# An antibody Fv against a bacterial toxin, mutation by mutation

The starting design was an antibody Fv that sat across a strand and the neighbouring helices of a toxin from Pseudomonadota.

Target sequence: MPASKRLRISGPARTDLAAIGKYTEREWGADQKRKYLDCIRQCLKSLAQNPALGMHRDDIDQGLKSHPVERHMIFYRESVNEIVIVRILHQSMDVEVNGARS

Starting design: VH: EVQLLESGGGLVQPGGSLRLSCAASGFTISESEMSWVRQAPGKGLEWVSTISGGDDYTYDAESVKGRFTISRDNSKNTLYLQMNSLRAEDTAVYYCAKMFPFFGLDSTKDTDYPWGQGTLVTVSS VL: QSALTQPRSVSGSPGQSVTISCTGTRSDLGFLFDVSWYQQHPGKAPKVIIYDDNKRESGVPDRFSGSKSGNTASLTISGLQAEDEADYYCSADEEGPNLFGGGTKVTVL

Here is the predicted structure of the unmutated complex.
């Protein structure tokens, strides 16, 4: 019996999803947008079922975790009752953030 | 047992302000996606503003952006809509509602999506 | 700026079935995510009847059913009864806050 935590998408992550949808549709059309967004949606559901899948990202912020999906990285926090999706960023931005911190 | 009760509507002149309140009972608004939805007389439902659960992120309809502000007081379990620079086209019954979660990703399951009975705002000179 | 299209009205005789469509845009948002349906009788607040595409709210008769395929959702009322005469709205999440369709008046002949 799976024990999923409540999944919540933060405001900034909602904006990230909208931008991903617009960009993908502009570059590759509506069918690719639907496929890509559905991949992200399924990955988010998987994280709700197993929040331990992500990597610890205390290098960015304490308690943060990350998990890849296609060309993006999902950033989230786990608490007792829920996971909160903080951001969904292109993988190249994750590299830039790490570089900027050093 | 789950209820939403709006108050604060009334008659106001164009350019005026009102603050609507929505008292919730039977559930915790701090963890819920809460919205204001309005209905002009004889017209359909129009989404106005939403505040997300947990992080107080807000979205406003373009028609009210910059004029209306959604907020909540978690200690009073009450949702608010501050309406400024009111116009005749803002005349409507305003409903407070618990909305279905964004992107369909509500793993908490079930539940009630209550609406209040509405409060009338009339903007007229 | 509703992106959800519903027919303005549908009608049926008692005992028949009516179906209300709710279609998202193709060019901007792509398709509908988790659809809800609301019933509103004259002078009353809207009431949720279907959520999560096809789940009935408590107390809603099983003659109400919802479905979704691609960017179109449907509400079907089978065994139409006089009390089903009301306005019906779809609402869906399409990359942002929920949007409402324009509403459909169901008339029972």
């Amino acid at each position: 019996m799976p024990a999923s935590k409540r999944l919540r998408i933060s405001g900034p992550a909602r904006t990230d999803l909208a931008a991903i949808g617009k960009y993908t549709e502009r570059e590759w059309g509506a069918d690719q947008k639907r496929k890509y967004l559905d991949c992200i949606r399924q990955c988010l559901k998987s994280l709700a079922q197993n929040p331990a899948l992500g990597m610890h990202r205390d290098d960015i912020d304490q308690g943060l975790k990350s998990h890849p999906v296609e060309r993006h990285m999902i950033f989230y926090r786990e608490s007792v009752n829920e996971i909160v999706i903080v951001r969904i960023l292109h993988q190249s931005m994750d590299v830039e953030v790490n570089g900027a911190r050093s | 047992e789950v209820q939403l009760l709006e108050s604060g509507g009334g008659l106001v002149q164009p350019g005026g302000s009102l603050r609507l309140s929505c008292a919730a009972s039977g559930f915790t608004i701090s963890e819920s996606e809460m919205s204001w939805v309005r209905q002009a007389p004889g017209k359909g439902l129009e989404w106005v503003s939403t505040i997300s659960g947990g992080d107080d992120y807000t979205y406003d309809a373009e028609s009210v952006k910059g004029r209306f502000t959604i907020s909540r007081d978690n200690s009073k379990n009450t949702l608010y809509l501050q309406m400024n620079s009111l116009r005749a086209e803002d005349t409507a019954v305003y409903y407070c509602a618990k909305m279905f979660p964004f992107f369909g990703l509500d793993s908490t399951k079930d539940t009630d999506y209550p609406w209040g009975q509405g409060t009338l705002v009339t903007v007229s000179s | 700026q509703s992106a959800l299209t519903q027919p303005r009205s549908v009608s049926g005789s008692p005992g028949q079935s009516v179906t209300i469509s709710c279609t998202g845009t193709r060019s901007d948002l792509g398709f509908l995510f988790d659809v809800s349906w609301y019933q509103q009788h004259p002078g009353k607040a809207p009431k949720v009847i279907i959520y999560d595409d096809n789940k009935r709210e408590s107390g809603v008769p099983d003659r109400f059913s919802g479905s979704k395929s691609g960017n179109t959702a449907s509400l079907t009322i089978s065994g139409l009864q006089a009390e089903d005469e009301a306005d019906y709205y779809c609402s869906a999440d399409e990359e942002g806050p929920n949007l409402f369709g324009g509403g459909t008046k169901v008339t029972v002949l």

Residues are numbered sequentially along each chain, without an antibody numbering scheme. Every structure here was predicted, and every reported effect came from a computed assessment of the interface rather than a measurement.

At the centre, heavy-chain F102, F103 and L105 of CDR-H3 covered a hydrophobic patch formed by target L7, I9, L17 and L44. Around it, acidic side chains met basic ones: heavy-chain E33 and D55 paired with target R14 and R8, and light-chain D34 and E95 with target R41 and K33. Each mutant was compared with the parent sequence, meaning the best design up to that point.

## Around target R14, R34 and R8

When heavy-chain E33D and light-chain F31Y were introduced into the starting design, predicted binding improved. The shorter aspartate kept the salt bridge to target R14, and the tyrosine lay against target R34 as the phenylalanine had. These unchanged contacts did not explain the gain. Both mutations were carried forward.

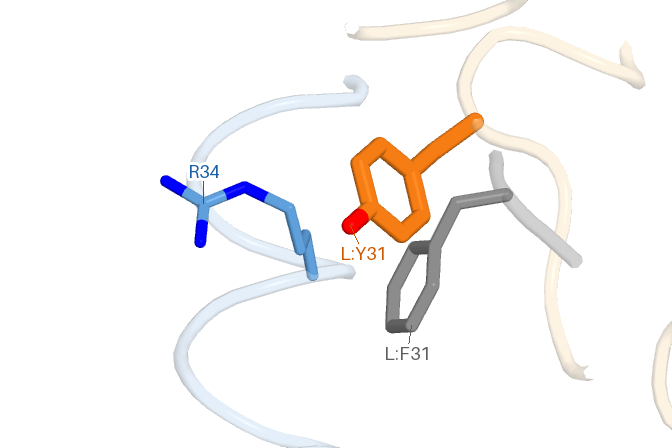
Light-chain F31Y beside target R34, with the old side chain in gray, the new one in orange and the target in blue. Dashes in these pictures mark polar contacts in a single prediction; only those that persist from model to model count as bonds in the text.

Carrying heavy-chain G53S/K109N, the Fv was predicted to bind better than the parent sequence. Heavy-chain position 53 went from grazing target R8 to making a backbone hydrogen bond with it, while position 109 had no lasting target contact in either form. Light-chain Y31 also gained a backbone hydrogen bond to target K33, so the loops may have settled differently. Both mutations were kept.

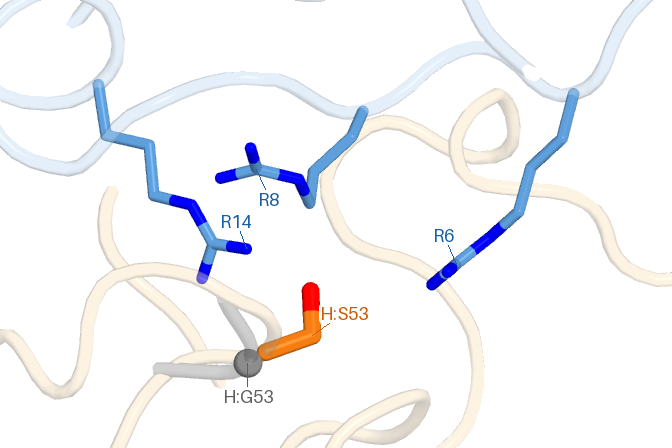
Heavy-chain G53S with target R6, R8 and R14.

## CDR-H3 along the target strand

Against the target, heavy-chain D106Y/S107Y made for a far worse binder in the prediction. Heavy-chain D106 had formed a salt bridge with target R6, and S107 had brushed target R6 and L7. The mutant could not be placed reliably, so its contacts were unknown. Losing the charge pair or crowding the strand with two rings could have been responsible.

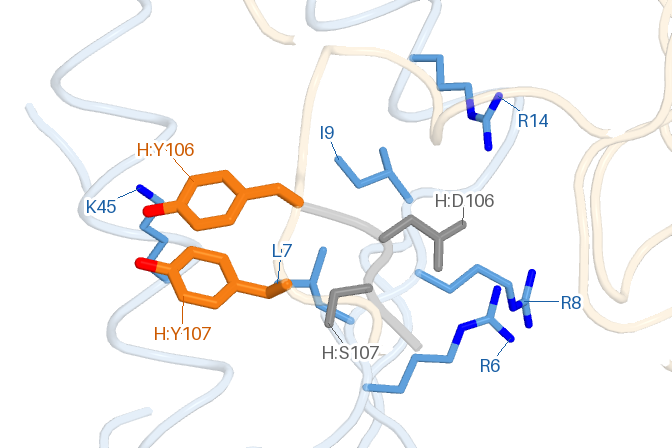
Heavy-chain D106Y/S107Y laid onto the earlier pose, near target R6, L7 and R8.

## The light-chain edge and CDR-H2

With light-chain D28Y/E94D in the parent sequence, modelled binding declined sharply. Light-chain D28 had loosely approached target K22, E25 and K33, and light-chain E94 had just reached K33. Neither replacement held a contact. Light-chain L32 gained packing against target L37, but light-chain Y31 lost its hydrogen bond to target K33. Well-placed acids near these lysines may have mattered more than their faint contacts suggested.

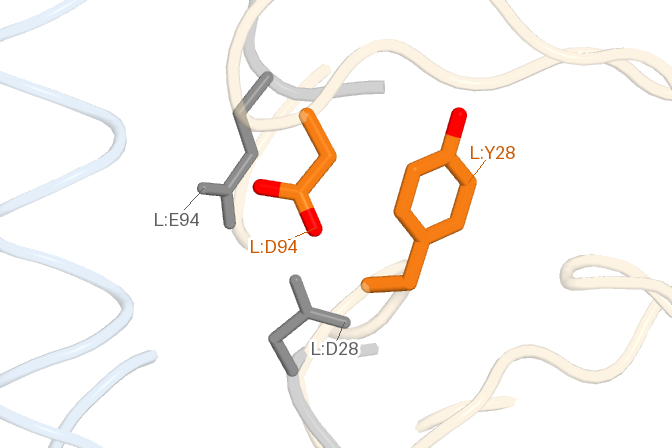
Light-chain D28Y/E94D, with the old binder laid onto the new pose.

Carrying heavy-chain S52N and light-chain F33Q/E57P, the Fv improved in predicted binding. The asparagine rested against target R14, which the smaller serine had hardly reached. Light-chain F33Q gave up its contact with target L37, and light-chain position 57 remained without a stable partner.

Light-chain Y31 now covered target L37 and switched its backbone hydrogen bond from target K33 to R41, while light-chain D34 lost its salt bridge to that arginine. The new packing may have outweighed the losses, though no single mutation could be credited. All three entered the parent sequence.

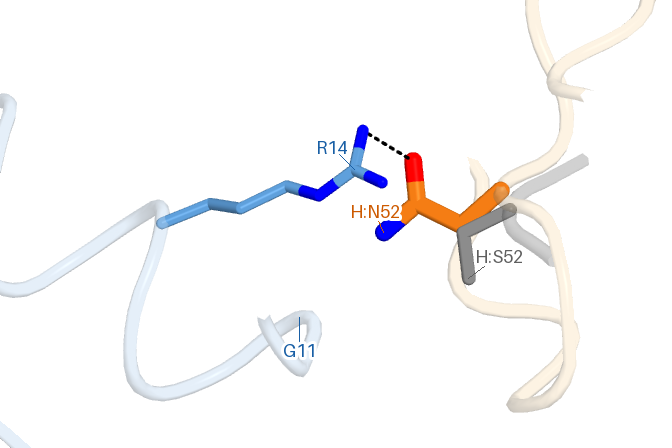
Heavy-chain S52N with target G11 and R14.

Heavy-chain G54N with light-chain Y31S made for a worse predicted binder. The asparagine packed against target R8 and I9, where glycine had only skimmed R8. The serine, however, kept only the contact with target K33, giving up L37 and the hydrogen bond to R41. Heavy-chain F103 also lost target I40, although heavy-chain D106 gained a salt bridge to target R6. Removing the aromatic ring probably cost more than the additions returned.

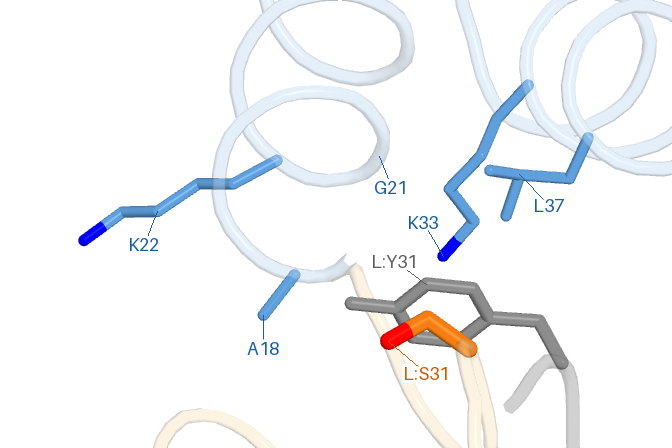
Light-chain Y31S with target A18, G21, K22, K33 and L37.

## The hydrophobic patch and its rim

When heavy-chain D33E/L105W was introduced, computed binding fell steeply. The glutamate preserved the salt bridge to target R14. The leucine had nestled among target L7, R41, L44 and K45, whereas tryptophan merely grazed L7, suggesting that it was too large for the site. Heavy-chain N52 and Y59 gained contacts, but heavy-chain E31, D55 and F103 each lost some packing.

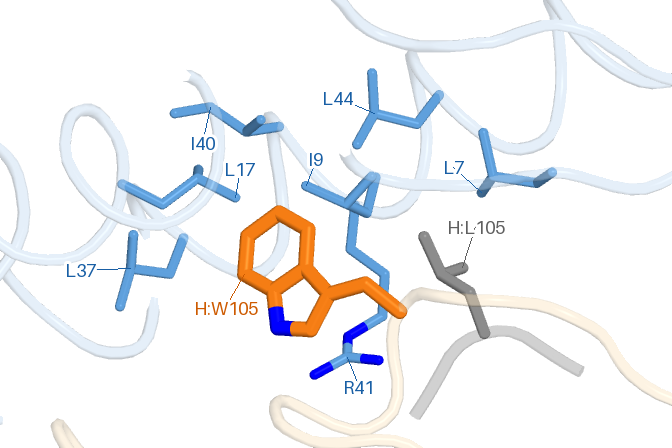
Heavy-chain L105W among target residues including L7, I9, R41 and L44.

Carrying heavy-chain G54E/Y57R/S107Y, the Fv was severely impaired in predicted binding. Heavy-chain Y57 had lain against target G11 and P12, while the other two positions had lightly touched the target strand. No dependable pose emerged. Arginine may have been a poor substitute for a flat ring on this already basic surface, but its effect could not be separated from the others.

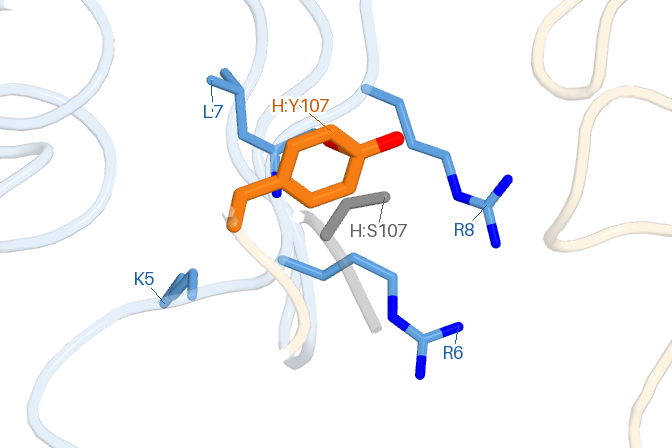
Heavy-chain S107Y with target K5, R6, L7 and R8.

Heavy-chain E31K/Y57P with light-chain L29N made for a much worse binder, as modelled. Heavy-chain E31 had packed against target R6 and made a backbone hydrogen bond to it, whereas light-chain L29 had no consistent contact. The mutant's placement was uncertain. Plausibly, lysine repelled target R6, while proline removed the ring covering target G11 and P12 and constrained the loop.

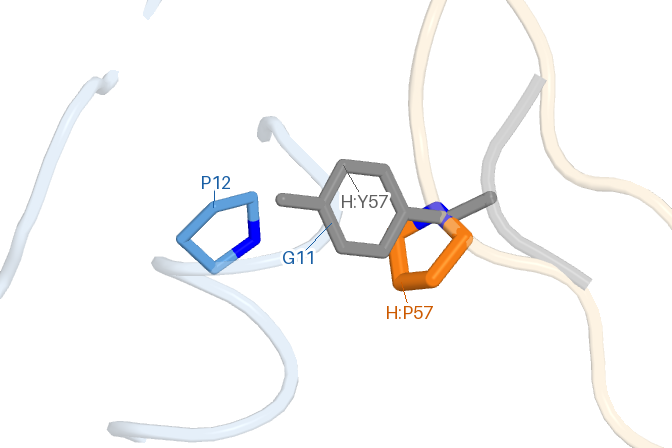
Heavy-chain Y57P laid onto the earlier pose, beside target G11 and P12.

When heavy-chain S53G/F102I and light-chain Y31H went into the parent sequence, predicted binding dropped greatly. Heavy-chain F102 had spanned target I9, R14 and L17, but isoleucine reached only R14. The histidine lost the tyrosine's hold on target K33, L37 and R41, just skirting D38 and R41. The restored glycine made a backbone hydrogen bond to target R8, so that bond did not require serine. Reduced packing at the two aromatic positions seemed the likelier problem.

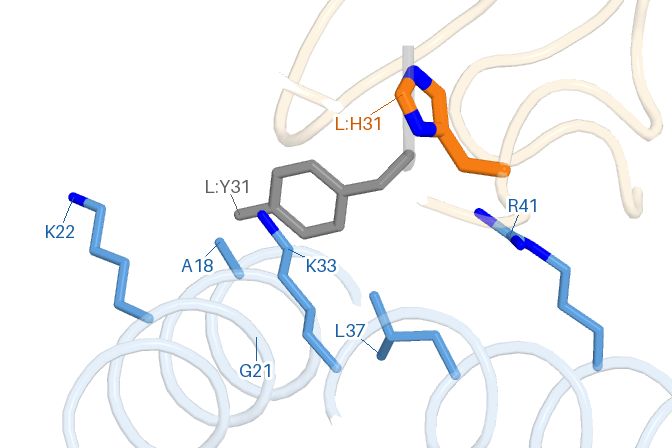
Light-chain Y31H with target residues including K33, L37 and R41.

Carrying heavy-chain Y57R/S107Y and light-chain P97V, the Fv was expected to bind far more weakly than the parent sequence. The proline had held no stable target contact, and the mutant could not be positioned with confidence. Losing the ring over target G11 and P12, or adding bulk beside target R6 and L7, may have been responsible.

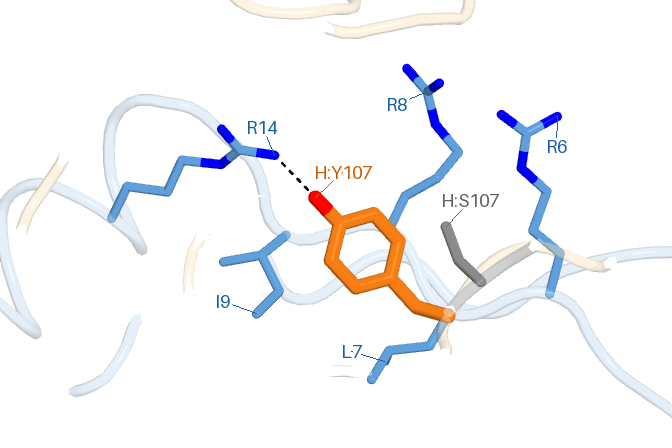
Heavy-chain S107Y with target R6, L7, R8, I9 and R14.

Against the target, heavy-chain N52Q/F102I made for a far worse predicted binder. Both original side chains had leaned on target R14, and the phenylalanine had also covered target I9 and L17. There was no trustworthy pose to inspect. A second large loss involving heavy-chain F102I suggested that a branched side chain could not replace the ring, although that mutation was never tested alone.

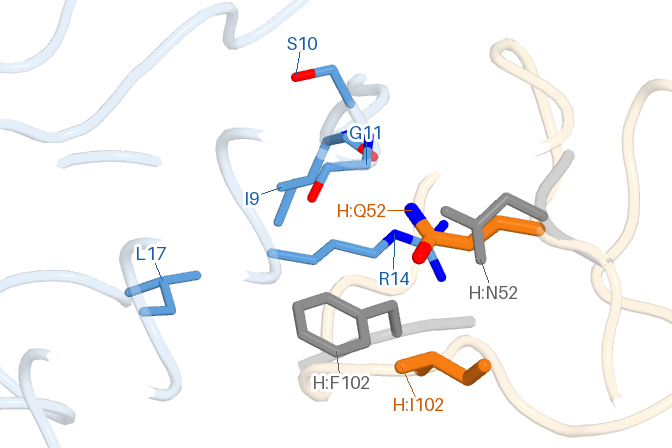
Heavy-chain N52Q/F102I laid onto the earlier pose, near target I9, R14 and L17.

## The flanking loops

When heavy-chain G54Y and light-chain D28P were introduced, predicted binding held about steady. The tyrosine reached target R8, I9, S10 and V84, well beyond glycine's light touch on R8. The proline met target A30 but gave up the aspartate's salt bridges to target K33 and R34. Gains and losses may have cancelled, and the parent sequence was retained.

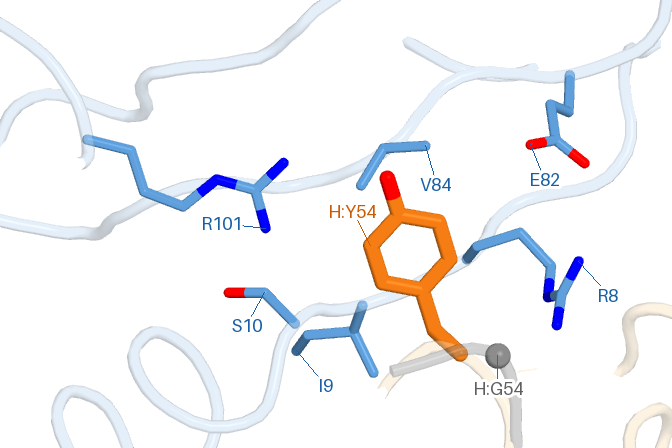
Heavy-chain G54Y with target residues including R8, I9, S10 and V84.

Carrying heavy-chain Y57K/S107Y, the Fv was greatly impaired in modelled binding. The mutations again replaced the ring on target G11 and P12 and the small serine beside target R6 and L7. Like every mutant containing heavy-chain S107Y, this one lacked a reliable pose, hinting at limited room along the strand.

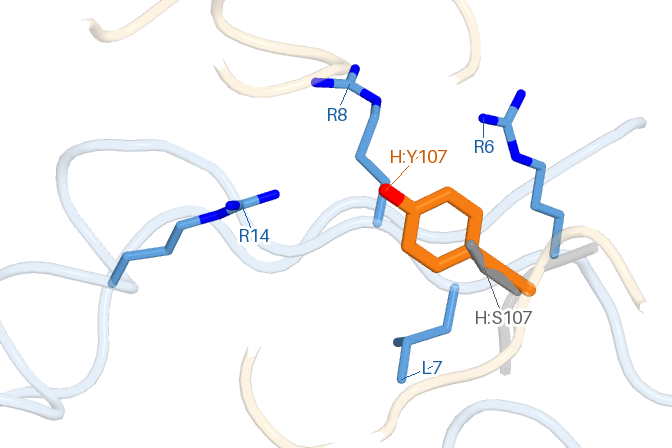
Heavy-chain S107Y laid onto the earlier pose, with target R6, L7, R8 and R14.

Heavy-chain Y57K with light-chain L32S made for a much poorer binder in the prediction. Lysine only brushed target G11 and missed P12. The serine exchanged leucine's packing on target L17 and A18 for a backbone hydrogen bond to target K33. Light-chain Y31 also lost target L37 and R41, and heavy-chain F103 lost target I40. The new polar contact apparently could not replace that much packing.

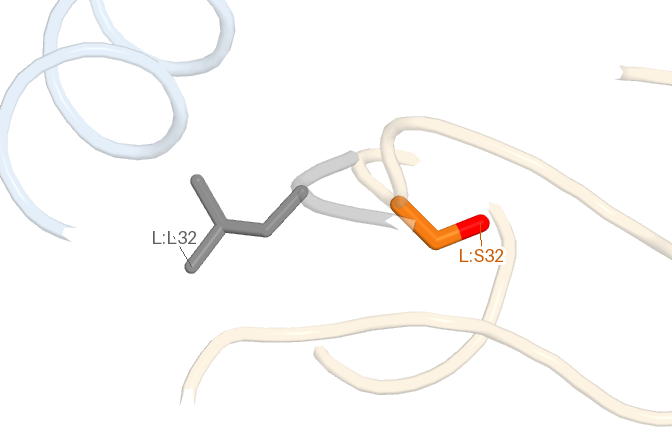
Light-chain L32S, with the old binder laid onto the new pose.

## The whole interface

The best design combined heavy-chain E33D/S52N/G53S/K109N with light-chain F31Y/F33Q/E57P. It was predicted to bind far better than the start, with moderate confidence in the modelled interface.

Final design: VH: EVQLLESGGGLVQPGGSLRLSCAASGFTISESDMSWVRQAPGKGLEWVSTINSGDDYTYDAESVKGRFTISRDNSKNTLYLQMNSLRAEDTAVYYCAKMFPFFGLDSTNDTDYPWGQGTLVTVSS VL: QSALTQPRSVSGSPGQSVTISCTGTRSDLGYLQDVSWYQQHPGKAPKVIIYDDNKRPSGVPDRFSGSKSGNTASLTISGLQAEDEADYYCSADEEGPNLFGGGTKVTVL

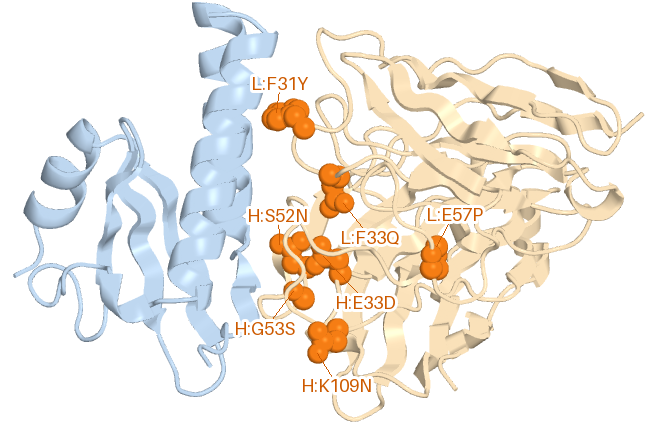
The final complex, with the target in pale blue, the binder in pale orange and side chains that differ from the start as orange spheres.

The predictions favored a hydrophobic centre of heavy-chain F102, F103 and L105 over target L7, I9, L17, L37, I40 and L44. Beside it, they favored tyrosine at heavy-chain 57 on target G11 and P12, tyrosine at light-chain 31 on target K33 and L37, and leucine at light-chain 32 on target L17 and A18. The basic rim suited acidic and polar partners: heavy-chain D33 and N52 at target R14, heavy-chain E31 at target R6, and light-chain D28 at target K33 and R34.

Because mutations always came in groups, the things to avoid remained inferences: bulky rings at heavy-chain 105 or 107, positive charge at heavy-chain 31 or 57, and smaller side chains in place of heavy-chain F102 or light-chain Y31 and L32.